The binder covered a patch of the Campylobacter CoA-binding domain protein made mostly of loops, with a few helical residues alongside. Lysines, an arginine, acidic side chains and serines lay next to hydrophobic leucine, isoleucine, phenylalanine and methionine. Every structure and outcome described here was predicted, and none was measured.

Target sequence: MQNVIDTILKTAKNIAVVGLSPDCAKSSFQVAQFLQNEGFKIYPIYPKENEILGEKVYRNLGEIKDKIDLVLMFRKGEVANELLPLLIEKKIPNFWLQLEIFNDEVKEKCKNLDINFIQNKCIMIEYQNRKNNARA

Starting antibody Fv: VH: QVQLQESGAGLVKPSETLSLTCGVAGGSVRPGDWSWIRQPPGKGLEWIGEIFLSGRTNYNPSLKSRVTISVDTSKSQFSLKLSSVTAADTAVYYCARILHAYMDSNALAYWGQGTLVTVSS VL: DIQMTQSPSILSASVGDRVTITCRASQSIDDELAWYQQKPGKAPTLVIYDATDLHSGVPSRFSGTESGTEFTLTISSLQPDDFATYYCQQYYRGTRTFGQGTKLEIK

A model of the two together, with the target as the first chain:
Amino acid sequence: MQNVIDTILKTAKNIAVVGLSPDCAKSSFQVAQFLQNEGFKIYPIYPKENEILGEKVYRNLGEIKDKIDLVLMFRKGEVANELLPLLIEKKIPNFWLQLEIFNDEVKEKCKNLDINFIQNKCIMIEYQNRKNNARA
Amino acid sequence: QVQLQESGAGLVKPSETLSLTCGVAGGSVRPGDWSWIRQPPGKGLEWIGEIFLSGRTNYNPSLKSRVTISVDTSKSQFSLKLSSVTAADTAVYYCARILHAYMDSNALAYWGQGTLVTVSS
Amino acid sequence: DIQMTQSPSILSASVGDRVTITCRASQSIDDELAWYQQKPGKAPTLVIYDATDLHSGVPSRFSGTESGTEFTLTISSLQPDDFATYYCQQYYRGTRTFGQGTKLEIK
Repeated sequence: MQNVIDTILKTAKNIAVVGLSPDCAKSSFQVAQFLQNEGFKIYPIYPKENEILGEKVYRNLGEIKDKIDLVLMFRKGEVANELLPLLIEKKIPNFWLQLEIFNDEVKEKCKNLDINFIQNKCIMIEYQNRKNNARA
Repeated sequence: QVQLQESGAGLVKPSETLSLTCGVAGGSVRPGDWSWIRQPPGKGLEWIGEIFLSGRTNYNPSLKSRVTISVDTSKSQFSLKLSSVTAADTAVYYCARILHAYMDSNALAYWGQGTLVTVSS
Repeated sequence: DIQMTQSPSILSASVGDRVTITCRASQSIDDELAWYQQKPGKAPTLVIYDATDLHSGVPSRFSGTESGTEFTLTISSLQPDDFATYYCQQYYRGTRTFGQGTKLEIK
């Protein structure tokens, strides 16, 4: 788990953010903005708006033509069941459900796939912890 | 599951600073999960403010000049300071946790028991 | 500034009645509205979030609806435990505003 997270944070560049709200009071916006400021390229997926954080908004993962390294999800855990077929089709190697989001069914399926599955962790907190430890 | 407890002085003199902390059991304290609300006796609820996950503060405009909200993750504490208090600041003060911050459901699901703060000579 | 106008201020009803409480937002707030129940001397408890979603552990007789800027809380068959004060709250775009409350009293 820890080595997998270290690898994701060091190697991912293109992050599709499912449920990226345009509302700056939402954690999805704040985490995505943090990642963007750290040099990650953000692909917002949201049912409204044309632009979030200066990036084109997509209505679903399938619309994105660029290579995606990581799907980061800010939605109810059952949405992961809907996304998994697209991750497989697009050969996306990393799937991350944010803090307090779980899908144990998808977790088990990912064990038999070439997909790293992270759940119940905040990517911003994990990034900050590792950056601070590297400085020590 | 998450249990919240407000603490601080129950009596504060006019013009002084009201200071409260919210302790958390069954979870950790971090920015973006927590809000402060108050309720004057016999009256409705008033939002005071919260701290965003980014660390930026978000305050009720009517109180903004007097409010400071902070988080100390090492002590698992979420704190409120309200300066220059008057009798109008007498209220029950609540801390509350956001329901599903990471699924963008920012309703306030878990409330502390509340603590009465009286502003009086 | 988003204002929430809650009605009625006081509602008298009997056990078994169907009751509806209304909040109107002064502008569009999407589904960013919650309903809270508060009993005397107690902290509020969450009933409905995101306008229509029932919070865990809340009885299914509670429901929420949304139409434009009008939001309702409905209790389909009032029980003795439901007599309380109810508040709506909007949380759209970084602000939070409560309605003034509805006291639901036994008739």

Numbering runs sequentially along each chain. Binder residues are marked heavy or light, and all others belong to the target. Each replacement was made on the running best, initially the starting Fv, and was kept only if it ranked better.

Trial 1, heavy Met103Asp in CDR-H3, left predicted binding unchanged. The methionine had rested against target Arg75, Lys76 and Ile101, whereas the aspartate formed a salt bridge with Arg75. Next door, heavy Asp104 lost its hydrogen bonds to Ser28, so gains and losses may have cancelled.

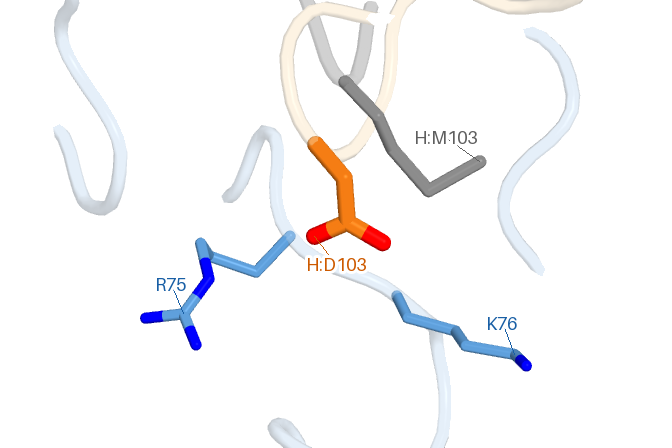
Heavy Met103Asp near target Arg75 and Lys76, with the old binder laid onto the new pose, the old side chain gray, the new one orange and target residues blue. The close-ups each come from a single predicted structure, whose polar contacts are dashed; the text follows the consensus of the predictions, so the two can differ.

In trial 2, light Tyr92Arg in CDR-L3 ranked about the same as the running best. The tyrosine had only grazed target Asp23, and the arginine found no lasting partner. Light Arg93 gave up its packing against Asp23 and its salt bridge to Glu49 at no evident cost.

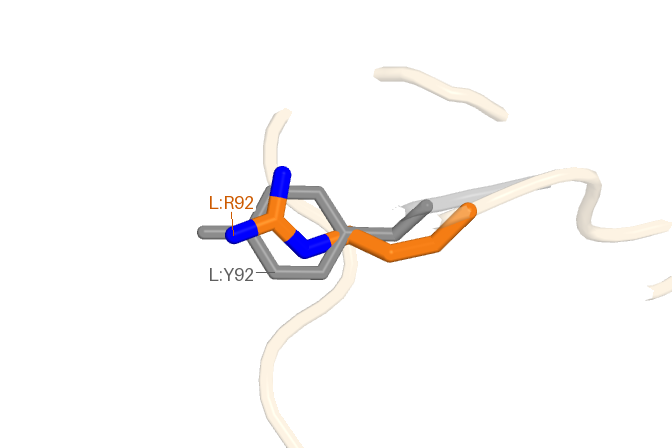
Light Tyr92Arg, with no target residue near enough to be drawn.

Heavy Asp104Tyr, in CDR-H3, ranked worse in trial 3. The aspartate had leaned on target Lys26 and hydrogen-bonded to both the side chain and backbone of Ser28. Tyrosine retained only the bond from its own backbone to Lys26. A compact carboxylate probably suited these closely spaced hydrogen-bond donors better than a bulky ring did.

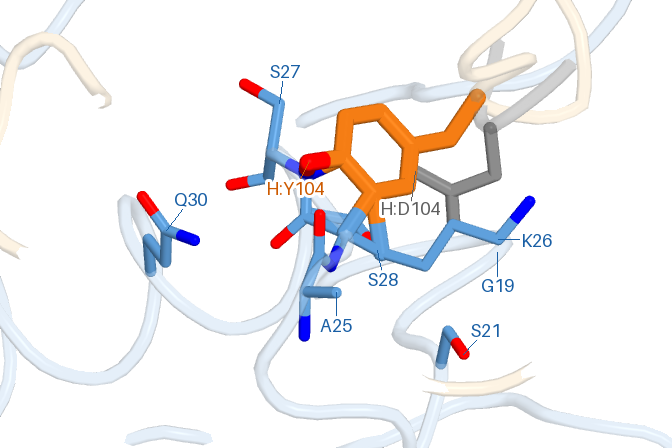
Heavy Asp104Tyr among target residues including Lys26, Ser27 and Ser28.

With light Arg93Asp in CDR-L3, trial 4, the modelled interface deteriorated sharply. The arginine had lain against target Asp23, bonded to it through the backbone and paired with Glu49. The variant could not be placed reliably, plausibly because it brought a negative charge up to two acidic residues.

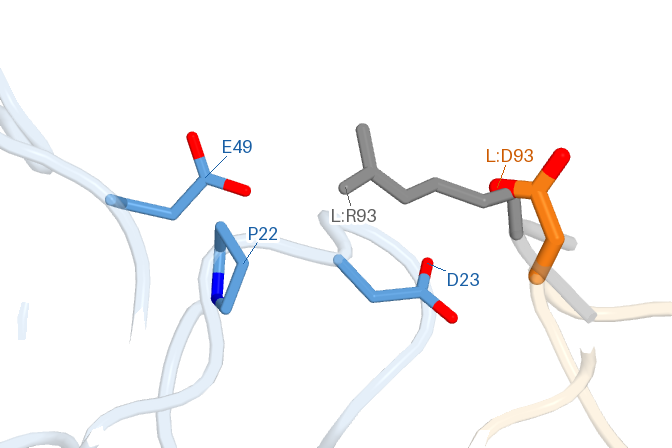
Light Arg93Asp with target Pro22, Asp23 and Glu49.

Trial 5, heavy Ser54Phe in CDR-H2, was level by the score. A backbone hydrogen bond to target Gln30 gave way to contact between the ring and Met124, apparently an even trade of a polar interaction for a hydrophobic one.

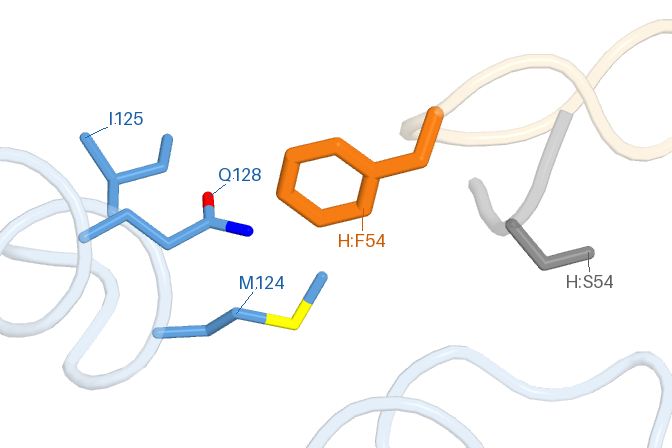
Heavy Ser54Phe near target Met124, Ile125 and Gln128, with the old binder laid onto the new pose.

Heavy Leu53Gly, in the same loop, ranked far worse in trial 6. The leucine had fitted against target Ser27 and Met124 while its backbone bonded to Gln30. With glycine, no trustworthy binding mode emerged. The missing hydrophobic bulk, perhaps together with a floppier loop, was the likely cause.

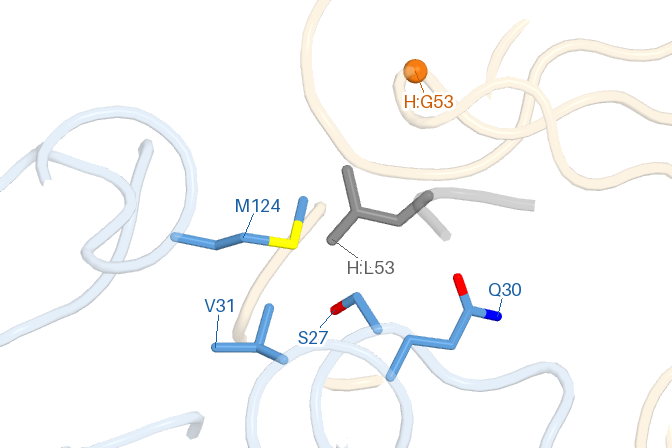
Heavy Leu53Gly laid onto the earlier design's pose, with target Ser27, Gln30, Val31 and Met124.

In trial 7, heavy Arg56Lys in CDR-H2 made no appreciable difference to the ranking. The arginine had just brushed target Cys24 and Gln33, and the lysine made no consistent contact, so there seemed to be little to lose.

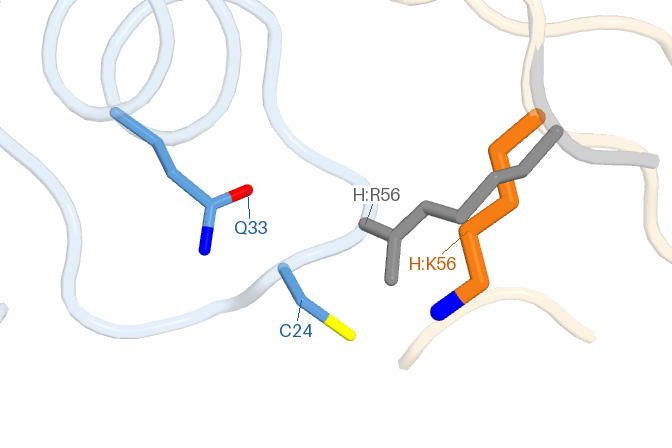
Heavy Arg56Lys beside target Cys24 and Gln33.

Trial 8 introduced heavy Tyr102Ile in CDR-H3, and predicted binding was unchanged. The ring's contact with target Leu99 disappeared, as did the bond from heavy Ser54 to Gln30, and isoleucine supplied no stable substitute. Neither interaction appeared essential.

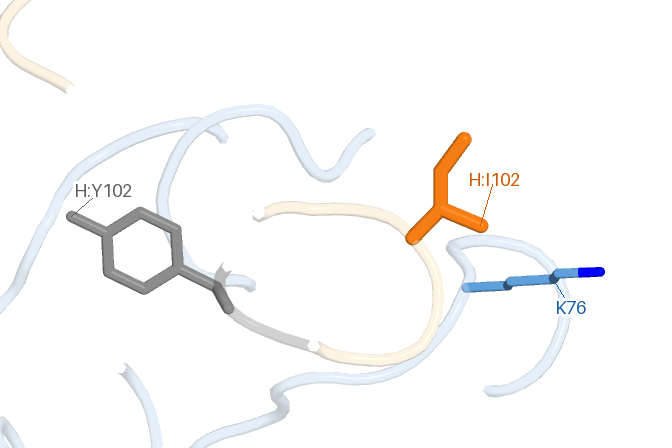
Heavy Tyr102Ile near target Lys76, with the old binder laid onto the new pose.

Heavy Asn106Arg, further along CDR-H3, ranked alongside the running best in trial 9. Arginine preserved the asparagine's hydrogen bond to the target Ala25 backbone and its contact with Lys26. Additional packing against Ala25 brought no clear benefit.

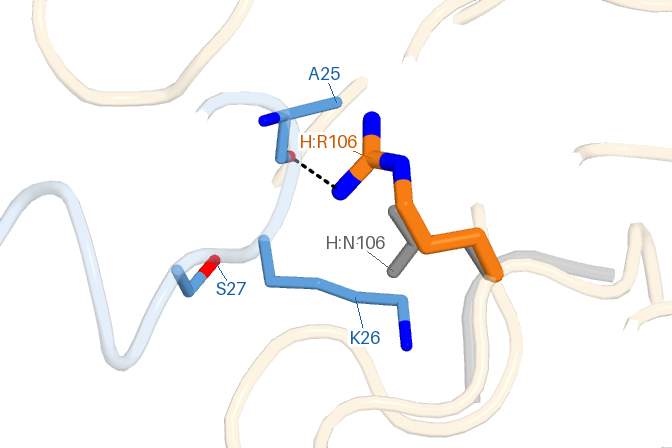
Heavy Asn106Arg with target Ala25, Lys26 and Ser27.

Trial 10, heavy Phe52Lys in CDR-H2, was far inferior by the score. The phenyl ring had covered target Ala25 and Gln30, and the variant had no dependable placement. A flexible, charged chain was presumably a poor substitute for a flat nonpolar face.

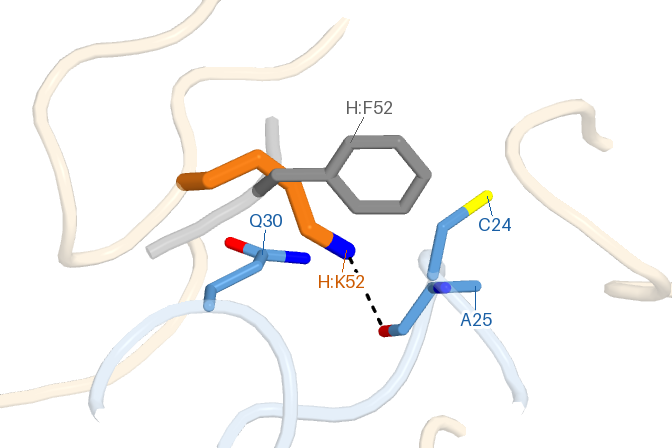
Heavy Phe52Lys with target Cys24, Ala25 and Gln30.

In trial 11, heavy Tyr102Phe improved predicted binding and became the running best. Where tyrosine had met only target Leu99, phenylalanine nestled among Ser27, Phe74, Gln98, Leu99 and Cys122. Losing the hydroxyl may have let the ring enter this partly hydrophobic site. Since isoleucine had not helped, shape probably mattered too.

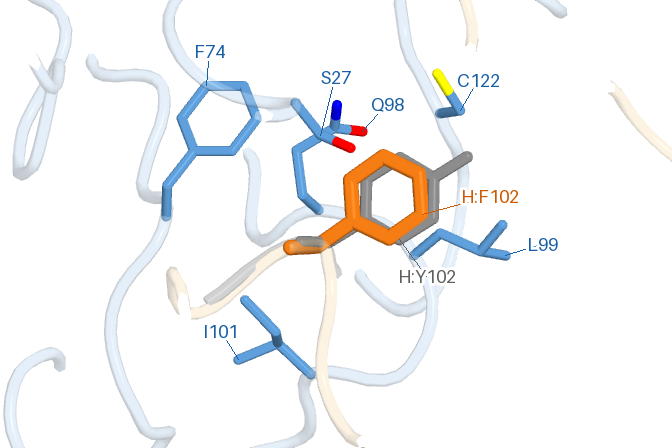
Heavy Tyr102Phe among target Ser27, Phe74, Gln98, Leu99, Ile101 and Cys122.

On that background, heavy Leu53Met ranked worse in trial 12. Methionine kept the contact with target Met124 and reached Cys122, but the backbone bond to Gln30 was lost, along with the salt bridge from light Arg93 to Glu49. Together with the glycine result, this suggested a preference for leucine's branched bulk.

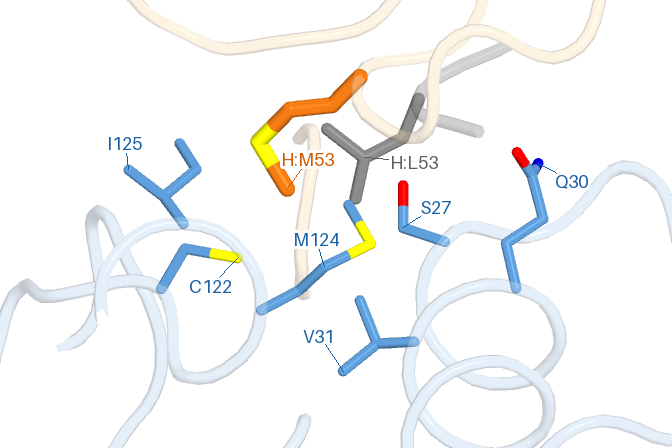
Heavy Leu53Met among target residues including Gln30, Cys122 and Met124.

Trial 13, heavy Asn106His, left the ranking much as it was. Histidine lay against target Lys26 instead of bonding to the Ala25 backbone. Heavy Leu53 and heavy Ser54 gained hydrophobic contacts, possibly offsetting the contacts that heavy Phe52 and heavy Asp104 lost.

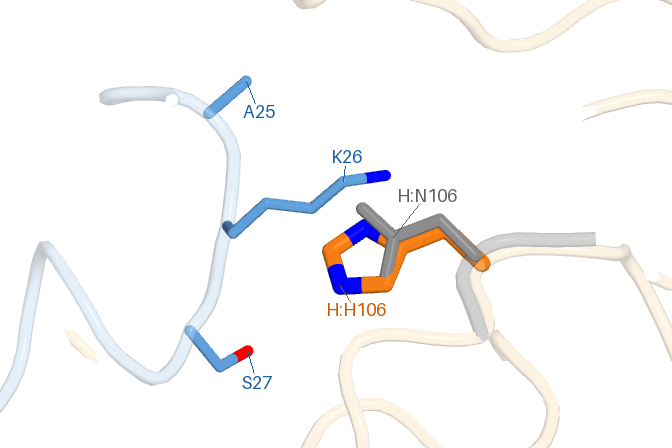
Heavy Asn106His with target Ala25, Lys26 and Ser27.

Light Gly94Lys in CDR-L3 greatly reduced predicted binding in trial 14. Glycine had only skimmed target Asp23 and Ala25, and lysine merely grazed Ala25. However, neighbouring light Arg93 lost its hold on both Asp23 and Glu49. The glycine probably provided the room or backbone geometry that positioned that arginine.

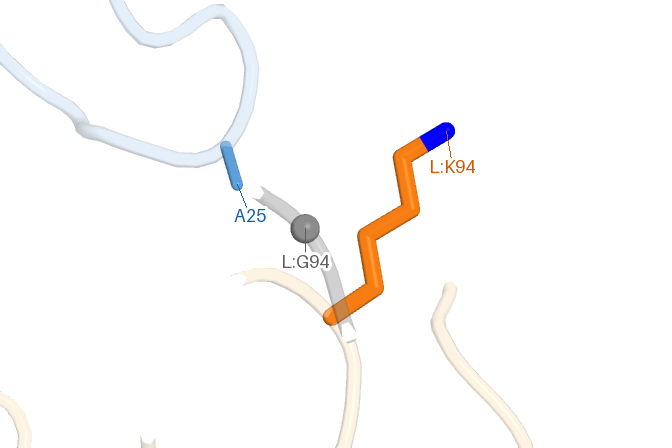
Light Gly94Lys beside target Ala25.

In trial 15, heavy Met103Gly ranked better and was carried forward. The methionine's packing against target Arg75, Lys76 and Ile101 shrank to glancing contacts with Phe74, Arg75 and Lys76. Elsewhere, heavy Asp104 settled against Ser28, heavy Ser54 against Met124 and heavy Arg56 against Gln30, while heavy Leu53 left Met124 and heavy Phe102 left Ser27 and Gln98. Glycine may have allowed a reseating of the loops that neither methionine nor aspartate permitted.

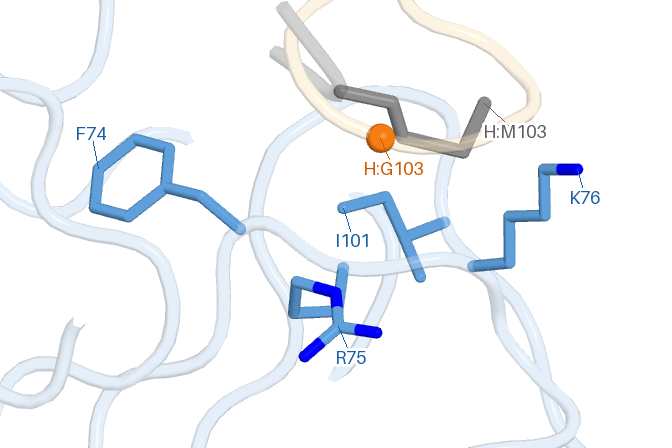
Heavy Met103Gly with target Phe74, Arg75, Lys76 and Ile101.

Trial 16, heavy Phe102Tyr, was superior by the score, returning the starting residue to the running best. With glycine next to it, the phenylalanine had made only faint contact with target Lys76, whereas tyrosine packed against that lysine. The heavy His100 backbone gained a hydrogen bond to Glu100, although light Asp30 lost its salt bridge to Lys48. The preferred ring thus seemed to depend on its neighbour.

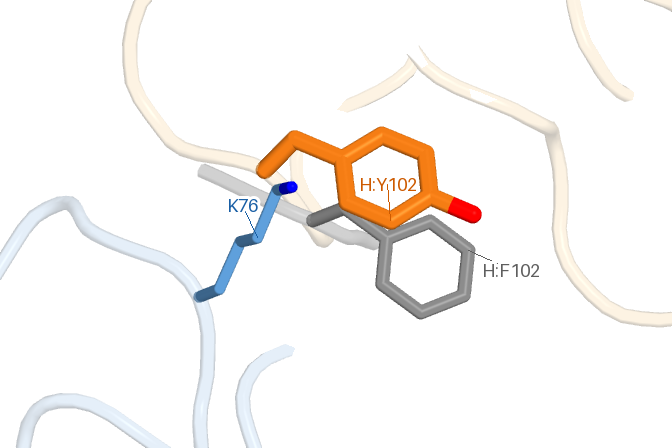
Heavy Phe102Tyr beside target Lys76.

With light Glu32Asp in CDR-L1, trial 17, the modelled interface improved, and the replacement was kept. Both acids formed a salt bridge with target Lys26, and both sat near the like charge of Asp23. Heavy Arg56 lost its contact with Gln30. The shorter side chain may have placed its charge more favourably, but the contacts did not explain the gain.

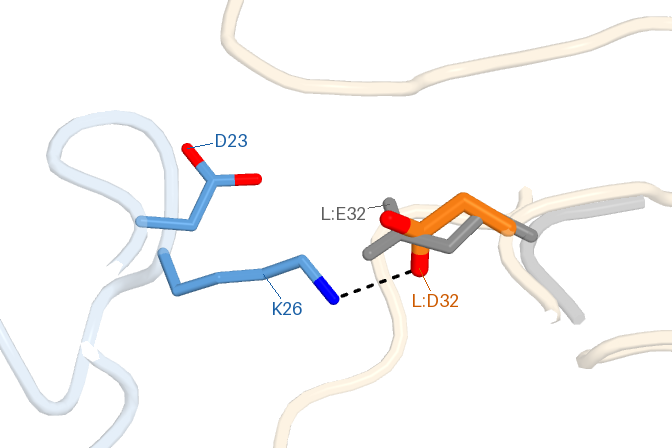
Light Glu32Asp with target Asp23 and Lys26.

The best design overall was heavy Met103Gly/light Glu32Asp, the two accepted replacements at heavy position 102 having cancelled. It ranked far better than the start, and its interface was predicted with confidence.

Final Fv: VH: QVQLQESGAGLVKPSETLSLTCGVAGGSVRPGDWSWIRQPPGKGLEWIGEIFLSGRTNYNPSLKSRVTISVDTSKSQFSLKLSSVTAADTAVYYCARILHAYGDSNALAYWGQGTLVTVSS VL: DIQMTQSPSILSASVGDRVTITCRASQSIDDDLAWYQQKPGKAPTLVIYDATDLHSGVPSRFSGTESGTEFTLTISSLQPDDFATYYCQQYYRGTRTFGQGTKLEIK

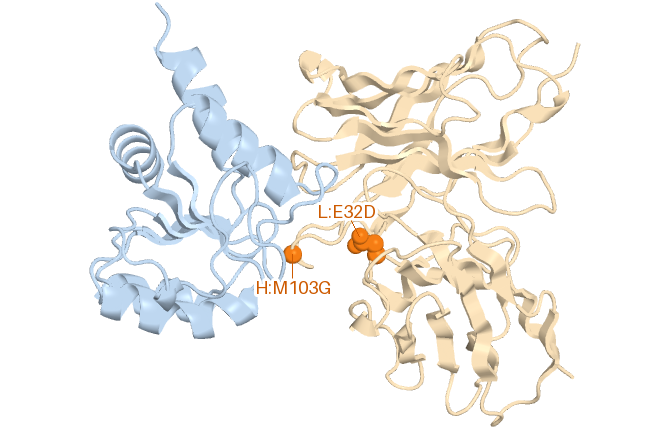
The whole final complex, with the target pale blue, the binder pale orange and the side chains that differ from the start as orange spheres.

The predictions favoured a binder that surrounded the target stretch from Asp23 to Ser28 with complementary polar groups. In the final model, heavy Asp104 bonded to Lys26, Ser27 and Ser28, the short acid at light 32 paired with Lys26, and light Arg93, with glycine beside it, held Asp23. They also favoured nonpolar bulk in CDR-H2, with the heavy Phe52 ring over Ala25 and Gln30 and branched heavy Leu53 against Cys122 and Ile125. Salt bridges from heavy Arg97 to Glu100 and light Asp53 to Lys76 were present at both start and finish, though never tested.

In CDR-H3, the preferred pairing was glycine at heavy 103 with tyrosine at heavy 102, even though that ring was not among the final model's firm contacts; phenylalanine was preferred when methionine was its neighbour. Heavy 54, 56 and 106 and light 92 tolerated the replacements tried. The predictions argued most strongly against an acid at light 93, lysine at light 94 or heavy 52, and glycine at heavy 53, and also against methionine at heavy 53 or a bulky ring in place of heavy Asp104.